Student: The target is proline dipeptidase from Mycoplasmatota: MKIYEIKKSKFIGYLLDVESIEDIKNKINKLRTQHKKARHVVYAYQFIDNNNNVRNAYTDDKEPKGVAGIPLMMLLNNKKISNKAIVIIRYFGGVELGKSNLLRAYLHTAKLVLENE

The starting minibinder is: MTIKLDENKTLEPIYDDDDDWVEYKVEDDNGRTLSFQIPRSDATTPEDIVEAAKNQARIHFGLIQ

Here is the predicted structure of the unmutated complex.
Amino acid sequence: MKIYEIKKSKFIGYLLDVESIEDIKNKINKLRTQHKKARHVVYAYQFIDNNNNVRNAYTDDKEPKGVAGIPLMMLLNNKKISNKAIVIIRYFGGVELGKSNLLRAYLHTAKLVLENE
Amino acid sequence: MTIKLDENKTLEPIYDDDDDWVEYKVEDDNGRTLSFQIPRSDATTPEDIVEAAKNQARIHFGLIQ
């Protein structure tokens, strides 16, 4: 778990193992329950299933399109990270960030959770 | 509804009863299948679904800058 704060918004990043679709859905639901007051639960994941097929997904979770899910998915793919999920919880701090700063905040948080990879 | 990504790649829908996701698959150049899910909350119109599916496939194949 890593924490990044900017302009009163708080970003909490997690790097999770992914074993199956059911596994990652349960882990994400658990995080949503632990962070009920969070404005957004953004994620990207990629894993190889038991049939040797690649499975992936991402979401912006009501953030502006393209500021979170796509950059996180690109980060996983560019670093060739598999069987992992990046999940970022955002608490809104009362100050709008704009799309560019929001994208940079999500990427910064994601890079913090990937530092030991 | 199938989606043509380019002359060699077509995204095929996986029709299931999942209320939270739309799922697509596509074969890569090695015959491996990529299956990806688009949250219905992220893509509410058919046009948004098509755009999201194309973007997700393009990311996988390294076609996005």
């Amino acid at each position: 778990m890593k924490i990044y704060e900017i302009k009163k918004s708080k970003f909490i990043g997690y790097l999770l193992d992914v074993e199956s679709i059911e596994d990652i859905k349960n882990k994400i639901n658990k995080l949503r329950t632990q962070h009920k007051k969070a404005r957004h639960v953004v994620y990207a994941y990629q894993f190889i299933d038991n049939n040797n097929n690649v499975r992936n997904a991402y979401t912006d979770d009501k953030e502006p399109k393209g500021v979170a899910g796509i950059p996180l998915m690109m980060l996983l793919n560019n670093k060739k990270i598999s069987n992992k999920a990046i999940v970022i919880i955002r608490y809104f701090g009362g100050v709008e960030l704009g799309k560019s700063n929001l994208l940079r905040a999500y990427l910064h948080t994601a890079k913090l959770v990937l530092e030991n990879e | 509804m199938t989606i043509k990504l380019d002359e060699n790649k077509t995204l095929e829908p996986i029709y299931d009863d999942d209320d939270d996701w739309v799922e697509y698959k596509v074969e890569d150049d090695n015959g491996r299948t990529l299956s990806f899910q688009i949250p219905r909350s992220d893509a509410t119109t058919p046009e948004d679904i098509v755009e999201a599916a194309k973007n997700q496939a393009r990311i996988h194949f390294g076609l996005i800058q």

Tutor: All structures and outcomes here are computed, with no measured affinities behind them.

Student: What's the predicted binding verdict on the binder mutation W21L?

Tutor: Unfavorable: weaker binding. This shrinks an aromatic side chain in the third strand. Neither the start nor the variant has a reliable placement on the target, so contacts can't explain it.

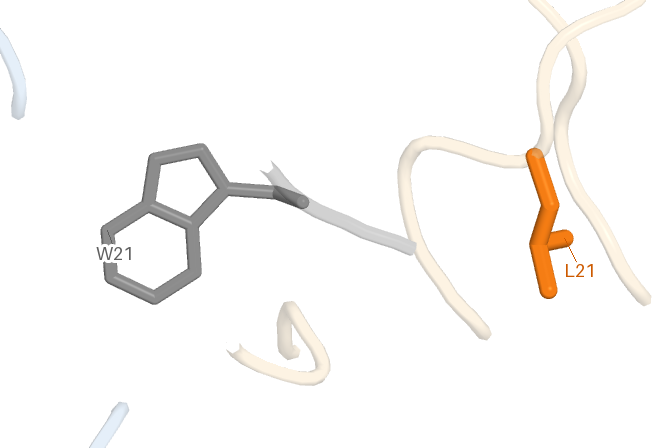
W21L with the old binder overlaid on the new pose, old side chain gray and new orange; target residues, blue in close-ups, are too distant to appear. Each close-up shows one of several predicted models, with close polar atoms joined by dashes; the description keeps to bonds found in a majority of the models.

Student: Is T33Y expected to bind less well than the baseline?

Tutor: No, about as well. In the fourth strand, Y33 touches and hydrogen-bonds to target N53 and pairs its backbone with target V54. Those contacts bring no clear gain, so we keep the start.

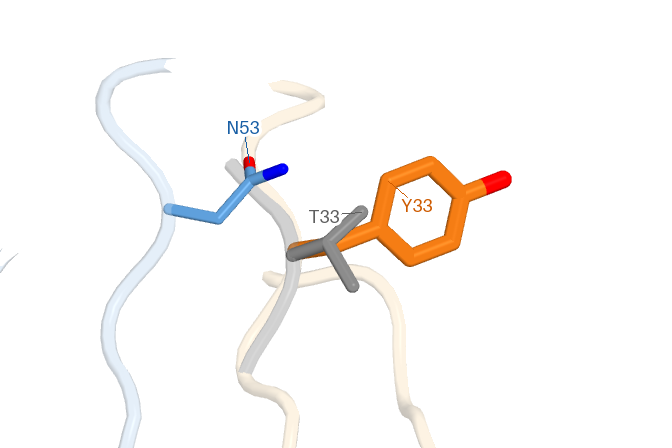
T33Y beside target N53.

Student: Would R32D be predicted to bind better or worse?

Tutor: Worse. It reverses a charge in the fourth strand, but the docking is uncertain before and after, leaving the cause open.

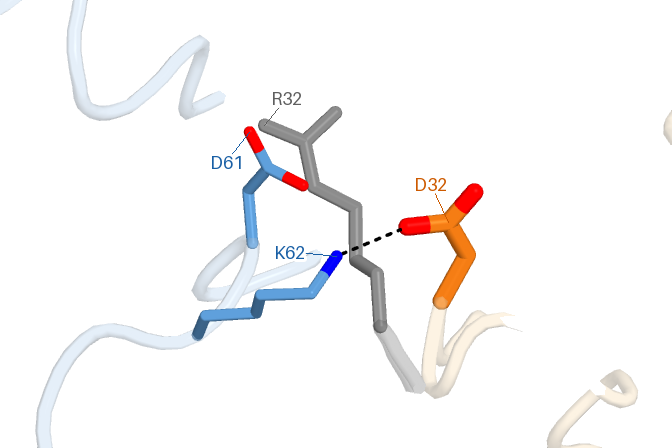
R32D near target D61 and K62, with the old binder overlaid on the new pose.

Student: What's the expected binding outcome of D42K?

Tutor: Likely impaired. This loop position goes from negative to positive, again with no trustworthy pose to interpret.

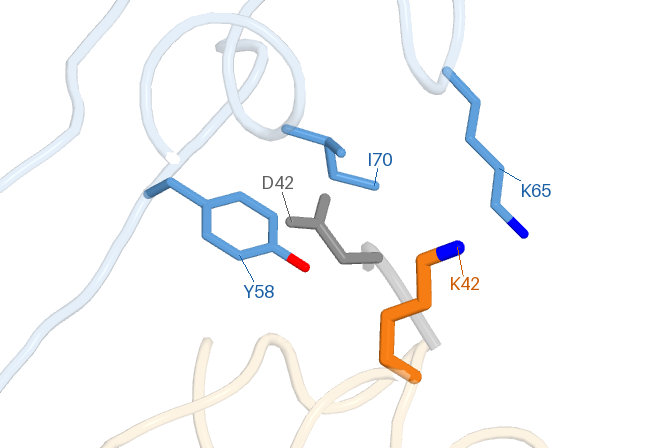
D42K near target Y58, K65 and I70, with the old binder overlaid on the new pose.

Student: What's the predicted verdict on T33I?

Tutor: Favorable: stronger binding. A defined pose emerges, with I33 against target N53 and its backbone hydrogen-bonded to target V54. Isoleucine combines threonine's strand-friendly branching with a nonpolar surface, which may steady this pairing better than threonine or tyrosine. This becomes the baseline.

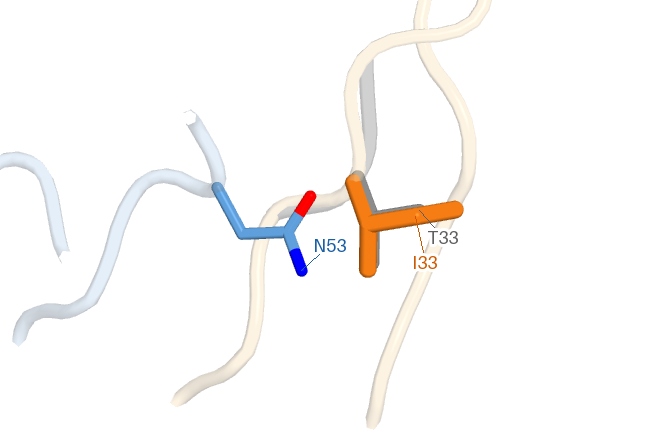
T33I beside target N53.

Student: Is R32S predicted to bind less well than that?

Tutor: Yes, far less well. The binder's R32 hydrogen-bonds to target N52 and lies against V54, whereas the variant has no dependable pose. Serine is probably too short to do that job.

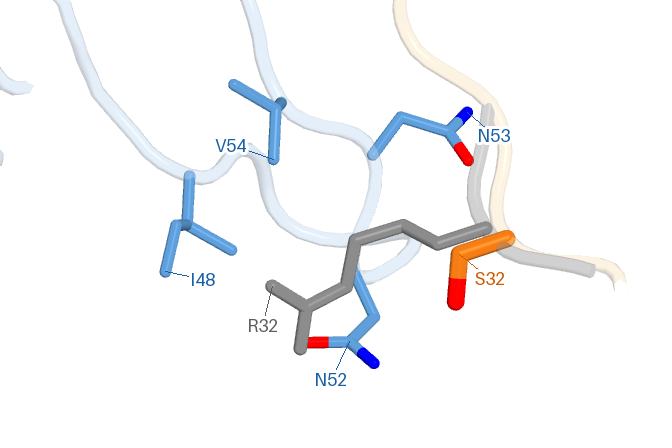
R32S with target I48, N52, N53 and V54.

Student: Should we expect better or worse binding from I64R?

Tutor: Worse. I64, in a binder loop, rests on target M74, and with arginine the placement becomes uncertain. A charge plausibly suits that greasy neighbor poorly.

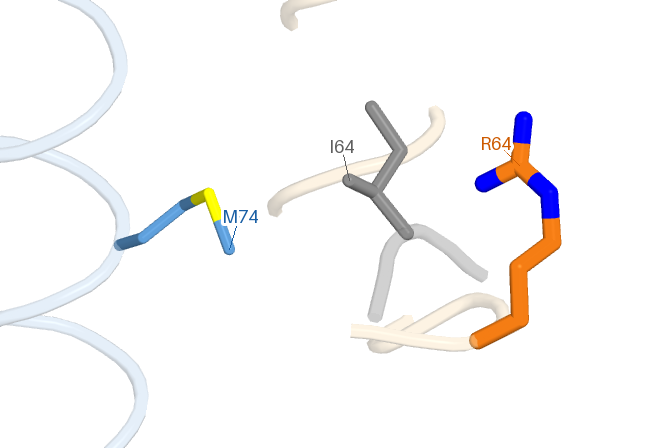
I64R beside target M74.

Student: What binding outcome is expected from D42E with I59L?

Tutor: Likely severely impaired, with no convincing pose. In the baseline, D42 hydrogen-bonds to target T59 and the backbone of D60, while I59, on the binder's helix, nestles against target I70, M73 and M74. Longer reach or altered branching could spoil either fit, and we can't separate them.

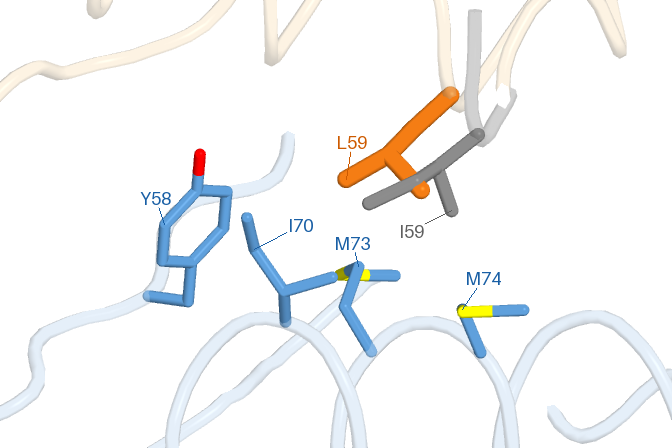
I59L with target Y58, I70, M73 and M74.

Student: And the predicted verdict on S35H with Q56R?

Tutor: Unfavorable: weaker binding. The binder's S35 pairs through its backbone with target V54 and N56, and its helix residue Q56 hydrogen-bonds to N56 and touches Y58. With the bulkier replacements the docking is unresolved, and either could be responsible.

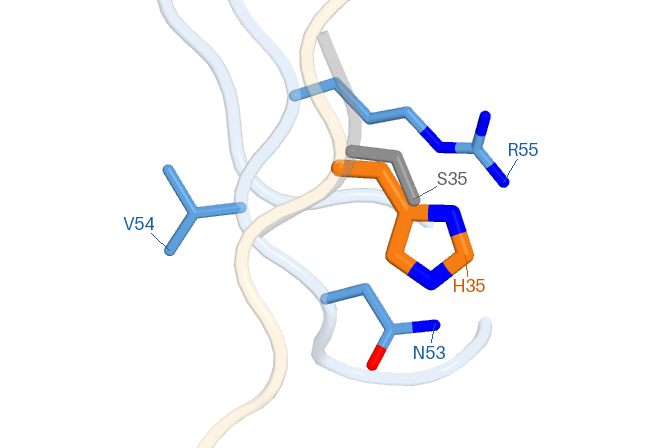
S35H with target N53, V54 and R55.

Student: Is I59M expected to bind less well than the baseline?

Tutor: Yes, less well. I59's fit against target I70, M73 and M74 gives way to an uncertain pose. Methionine is also hydrophobic, so shape seems to matter.

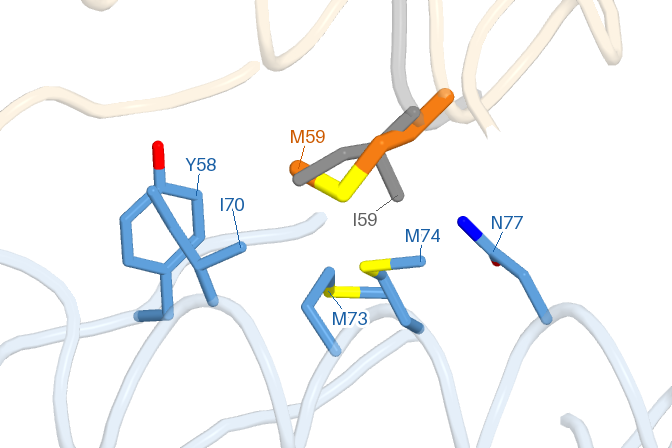
I59M with target Y58, I70, M73, M74 and N77.

Student: Would F36E be predicted to bind better or worse?

Tutor: Much worse. F36, in the pairing strand, lies against target N56, and no reliable pose remains without it. Glutamate removes a broad nonpolar surface and may put a charge somewhere poorly hydrated.

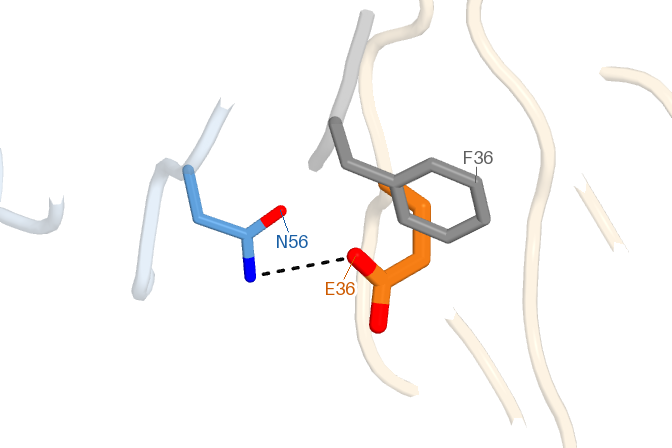
F36E beside target N56.

Student: What's the expected binding outcome of S35I?

Tutor: Likely improved. I35 keeps serine's backbone bonds to target V54 and N56 and its contact with R55, while also reaching N53. A branched, nonpolar residue may again firm up the strand. Elsewhere, binder D20 gains a salt bridge to target K25, though binder L34 and H60 lose contact with V54. We carry this forward.

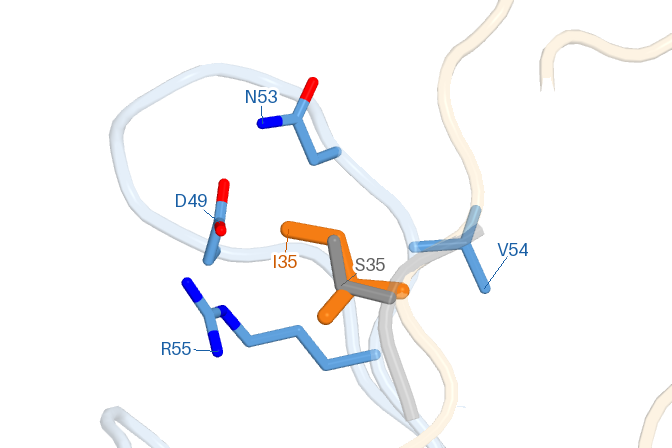
S35I with target D49, N53, V54 and R55.

Student: What's the predicted verdict on H60R?

Tutor: Favorable: stronger binding, giving a new baseline. On the helix, H60 only grazes target Q46, N56 and N77, and R60 only grazes N77, so the benefit may be indirect. Binder L34 regains target V54, N55 meets target I70, and I59 settles against target N77, although Q56 stops hydrogen-bonding to target N56.

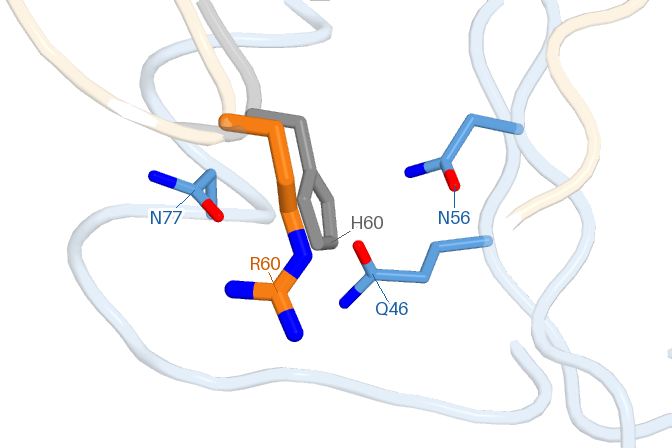
H60R with target Q46, N56 and N77.

Student: Is Q37Y predicted to bind less well?

Tutor: Yes, far less well. The binder's Q37 hydrogen-bonds to target Y45. Tyrosine keeps the backbone link to N56 but trades Y45 for target I21 and R55. Further along the strand, binder I33 loses its pairing with V54, suggesting that the ring shifts the binder.

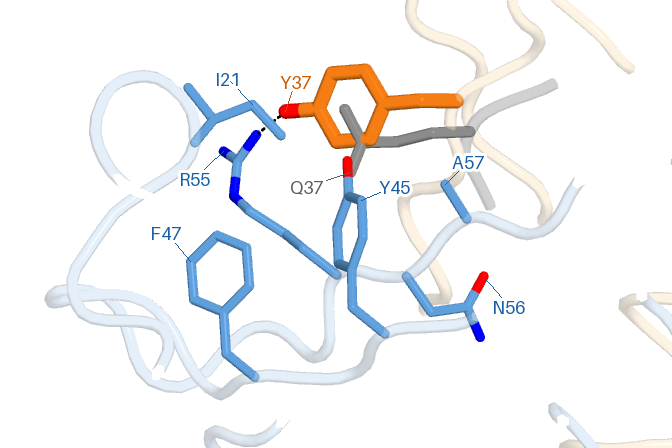
Q37Y with target I21, Y45, F47, R55, N56 and A57.

Student: Should L34V with Q65F bind better or worse, by prediction?

Tutor: Better, and both mutations join the baseline. V34 touches target V54 as leucine does, and the binder's terminal residue makes no lasting contact in either form. Binder R60 gains a hydrogen bond to target Q46. Valine's preference for strands might help, but neither mutation can be credited individually.

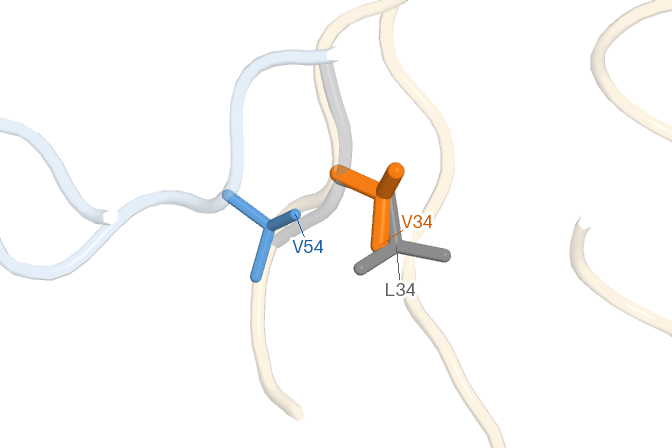
L34V beside target V54.

Student: What binding outcome is expected from P39R?

Tutor: Likely severely impaired. P39, at the end of the pairing strand, just brushes target Y43, Y58 and T59. Arginine contacts Y43 and T59 and forms a salt bridge with D61, but approaches the target's own R32, another positive charge. The binder's D20–K25 and R32–N52 links to the target also disappear. Repulsion or the loss of proline's rigidity may outweigh the gains.

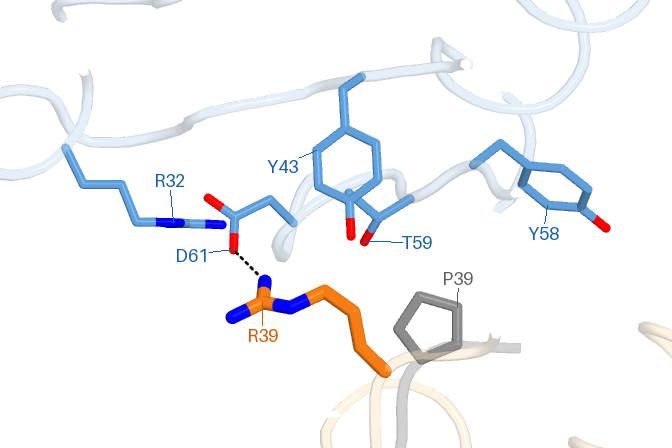
P39R with target R32, Y43, Y58, T59 and D61.

Student: What's the predicted verdict on Q37Y with D42E?

Tutor: Unfavorable: much weaker binding. Y37 again swaps target Y45 for I21 and R55, while E42 keeps a hydrogen bond to T59 but loses D60. Binder R32 also lets go of target N52. Q37Y does comparable harm alone, so the cost of D42E is unclear.

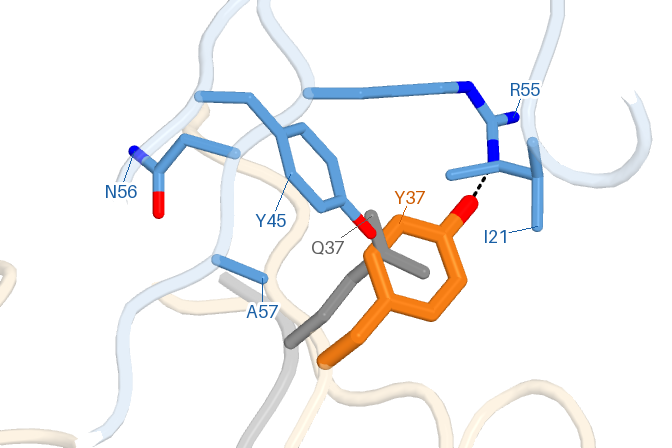
Q37Y with target I21, Y45, R55, N56 and A57.

Student: Is P39R with D42E expected to bind less well than the baseline?

Tutor: Yes, far less well. R39 still sits near target R32, now without the D61 salt bridge, and E42 holds T59 but misses D60. The binder's links to target K25 and N52 break again. Glutamate offers no rescue.

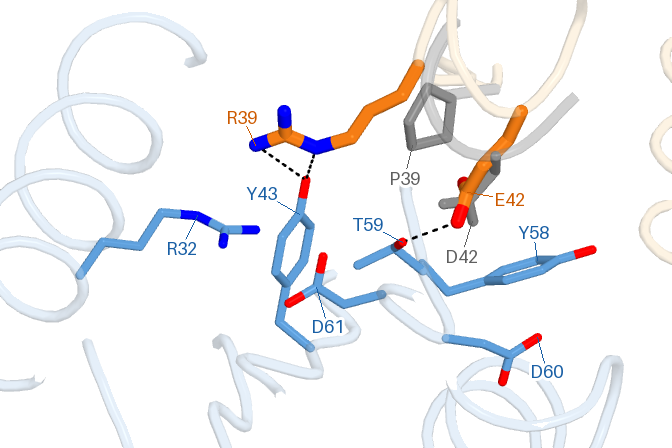
D42E and P39R with target R32, Y43, Y58, T59, D60 and D61.

Student: Which design comes out best?

Tutor: The one carrying T33I, L34V, S35I, H60R and Q65F. It has a confidently modelled interface and is predicted to bind far better than the start: MTIKLDENKTLEPIYDDDDDWVEYKVEDDNGRIVIFQIPRSDATTPEDIVEAAKNQARIRFGLIF

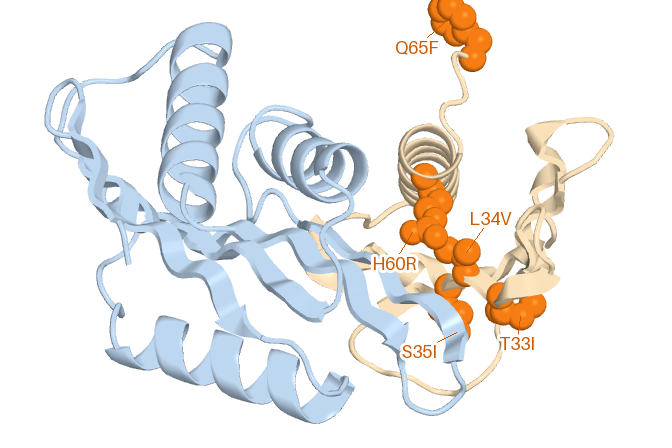
The final complex, with the target pale blue, the binder pale orange and side chains that differ from the start as orange spheres.

Student: So what does this target want from a binder?

Tutor: The predictions favor a strand that pairs with target V54 and N56 through the backbones of binder positions 33, 35 and 37. Isoleucine suits 33 and 35, valine fits at 34, and phenylalanine is worth keeping at 36. Polar residues anchor the ends: R32 to target N52, Q37 to Y45, and D42, in the following loop, to T59 and D60.

On the binder's helix, they favor isoleucine at 59 against the hydrophobic patch of target I70, M73 and M74, and arginine at 60 near Q46. Around the edges, binder W21 rests on target I21 and K25, while binder D20, E23 and D48 form salt bridges with target K25, R55 and K65, though those acids are untested individually.

The predictions argue against serine or aspartate at binder position 32, glutamate at 36, tyrosine at 37 and arginine at 39, and against W21L, D42K, I59M and I64R. New contacts seem to be a poor trade when they disturb the paired strand or its anchors.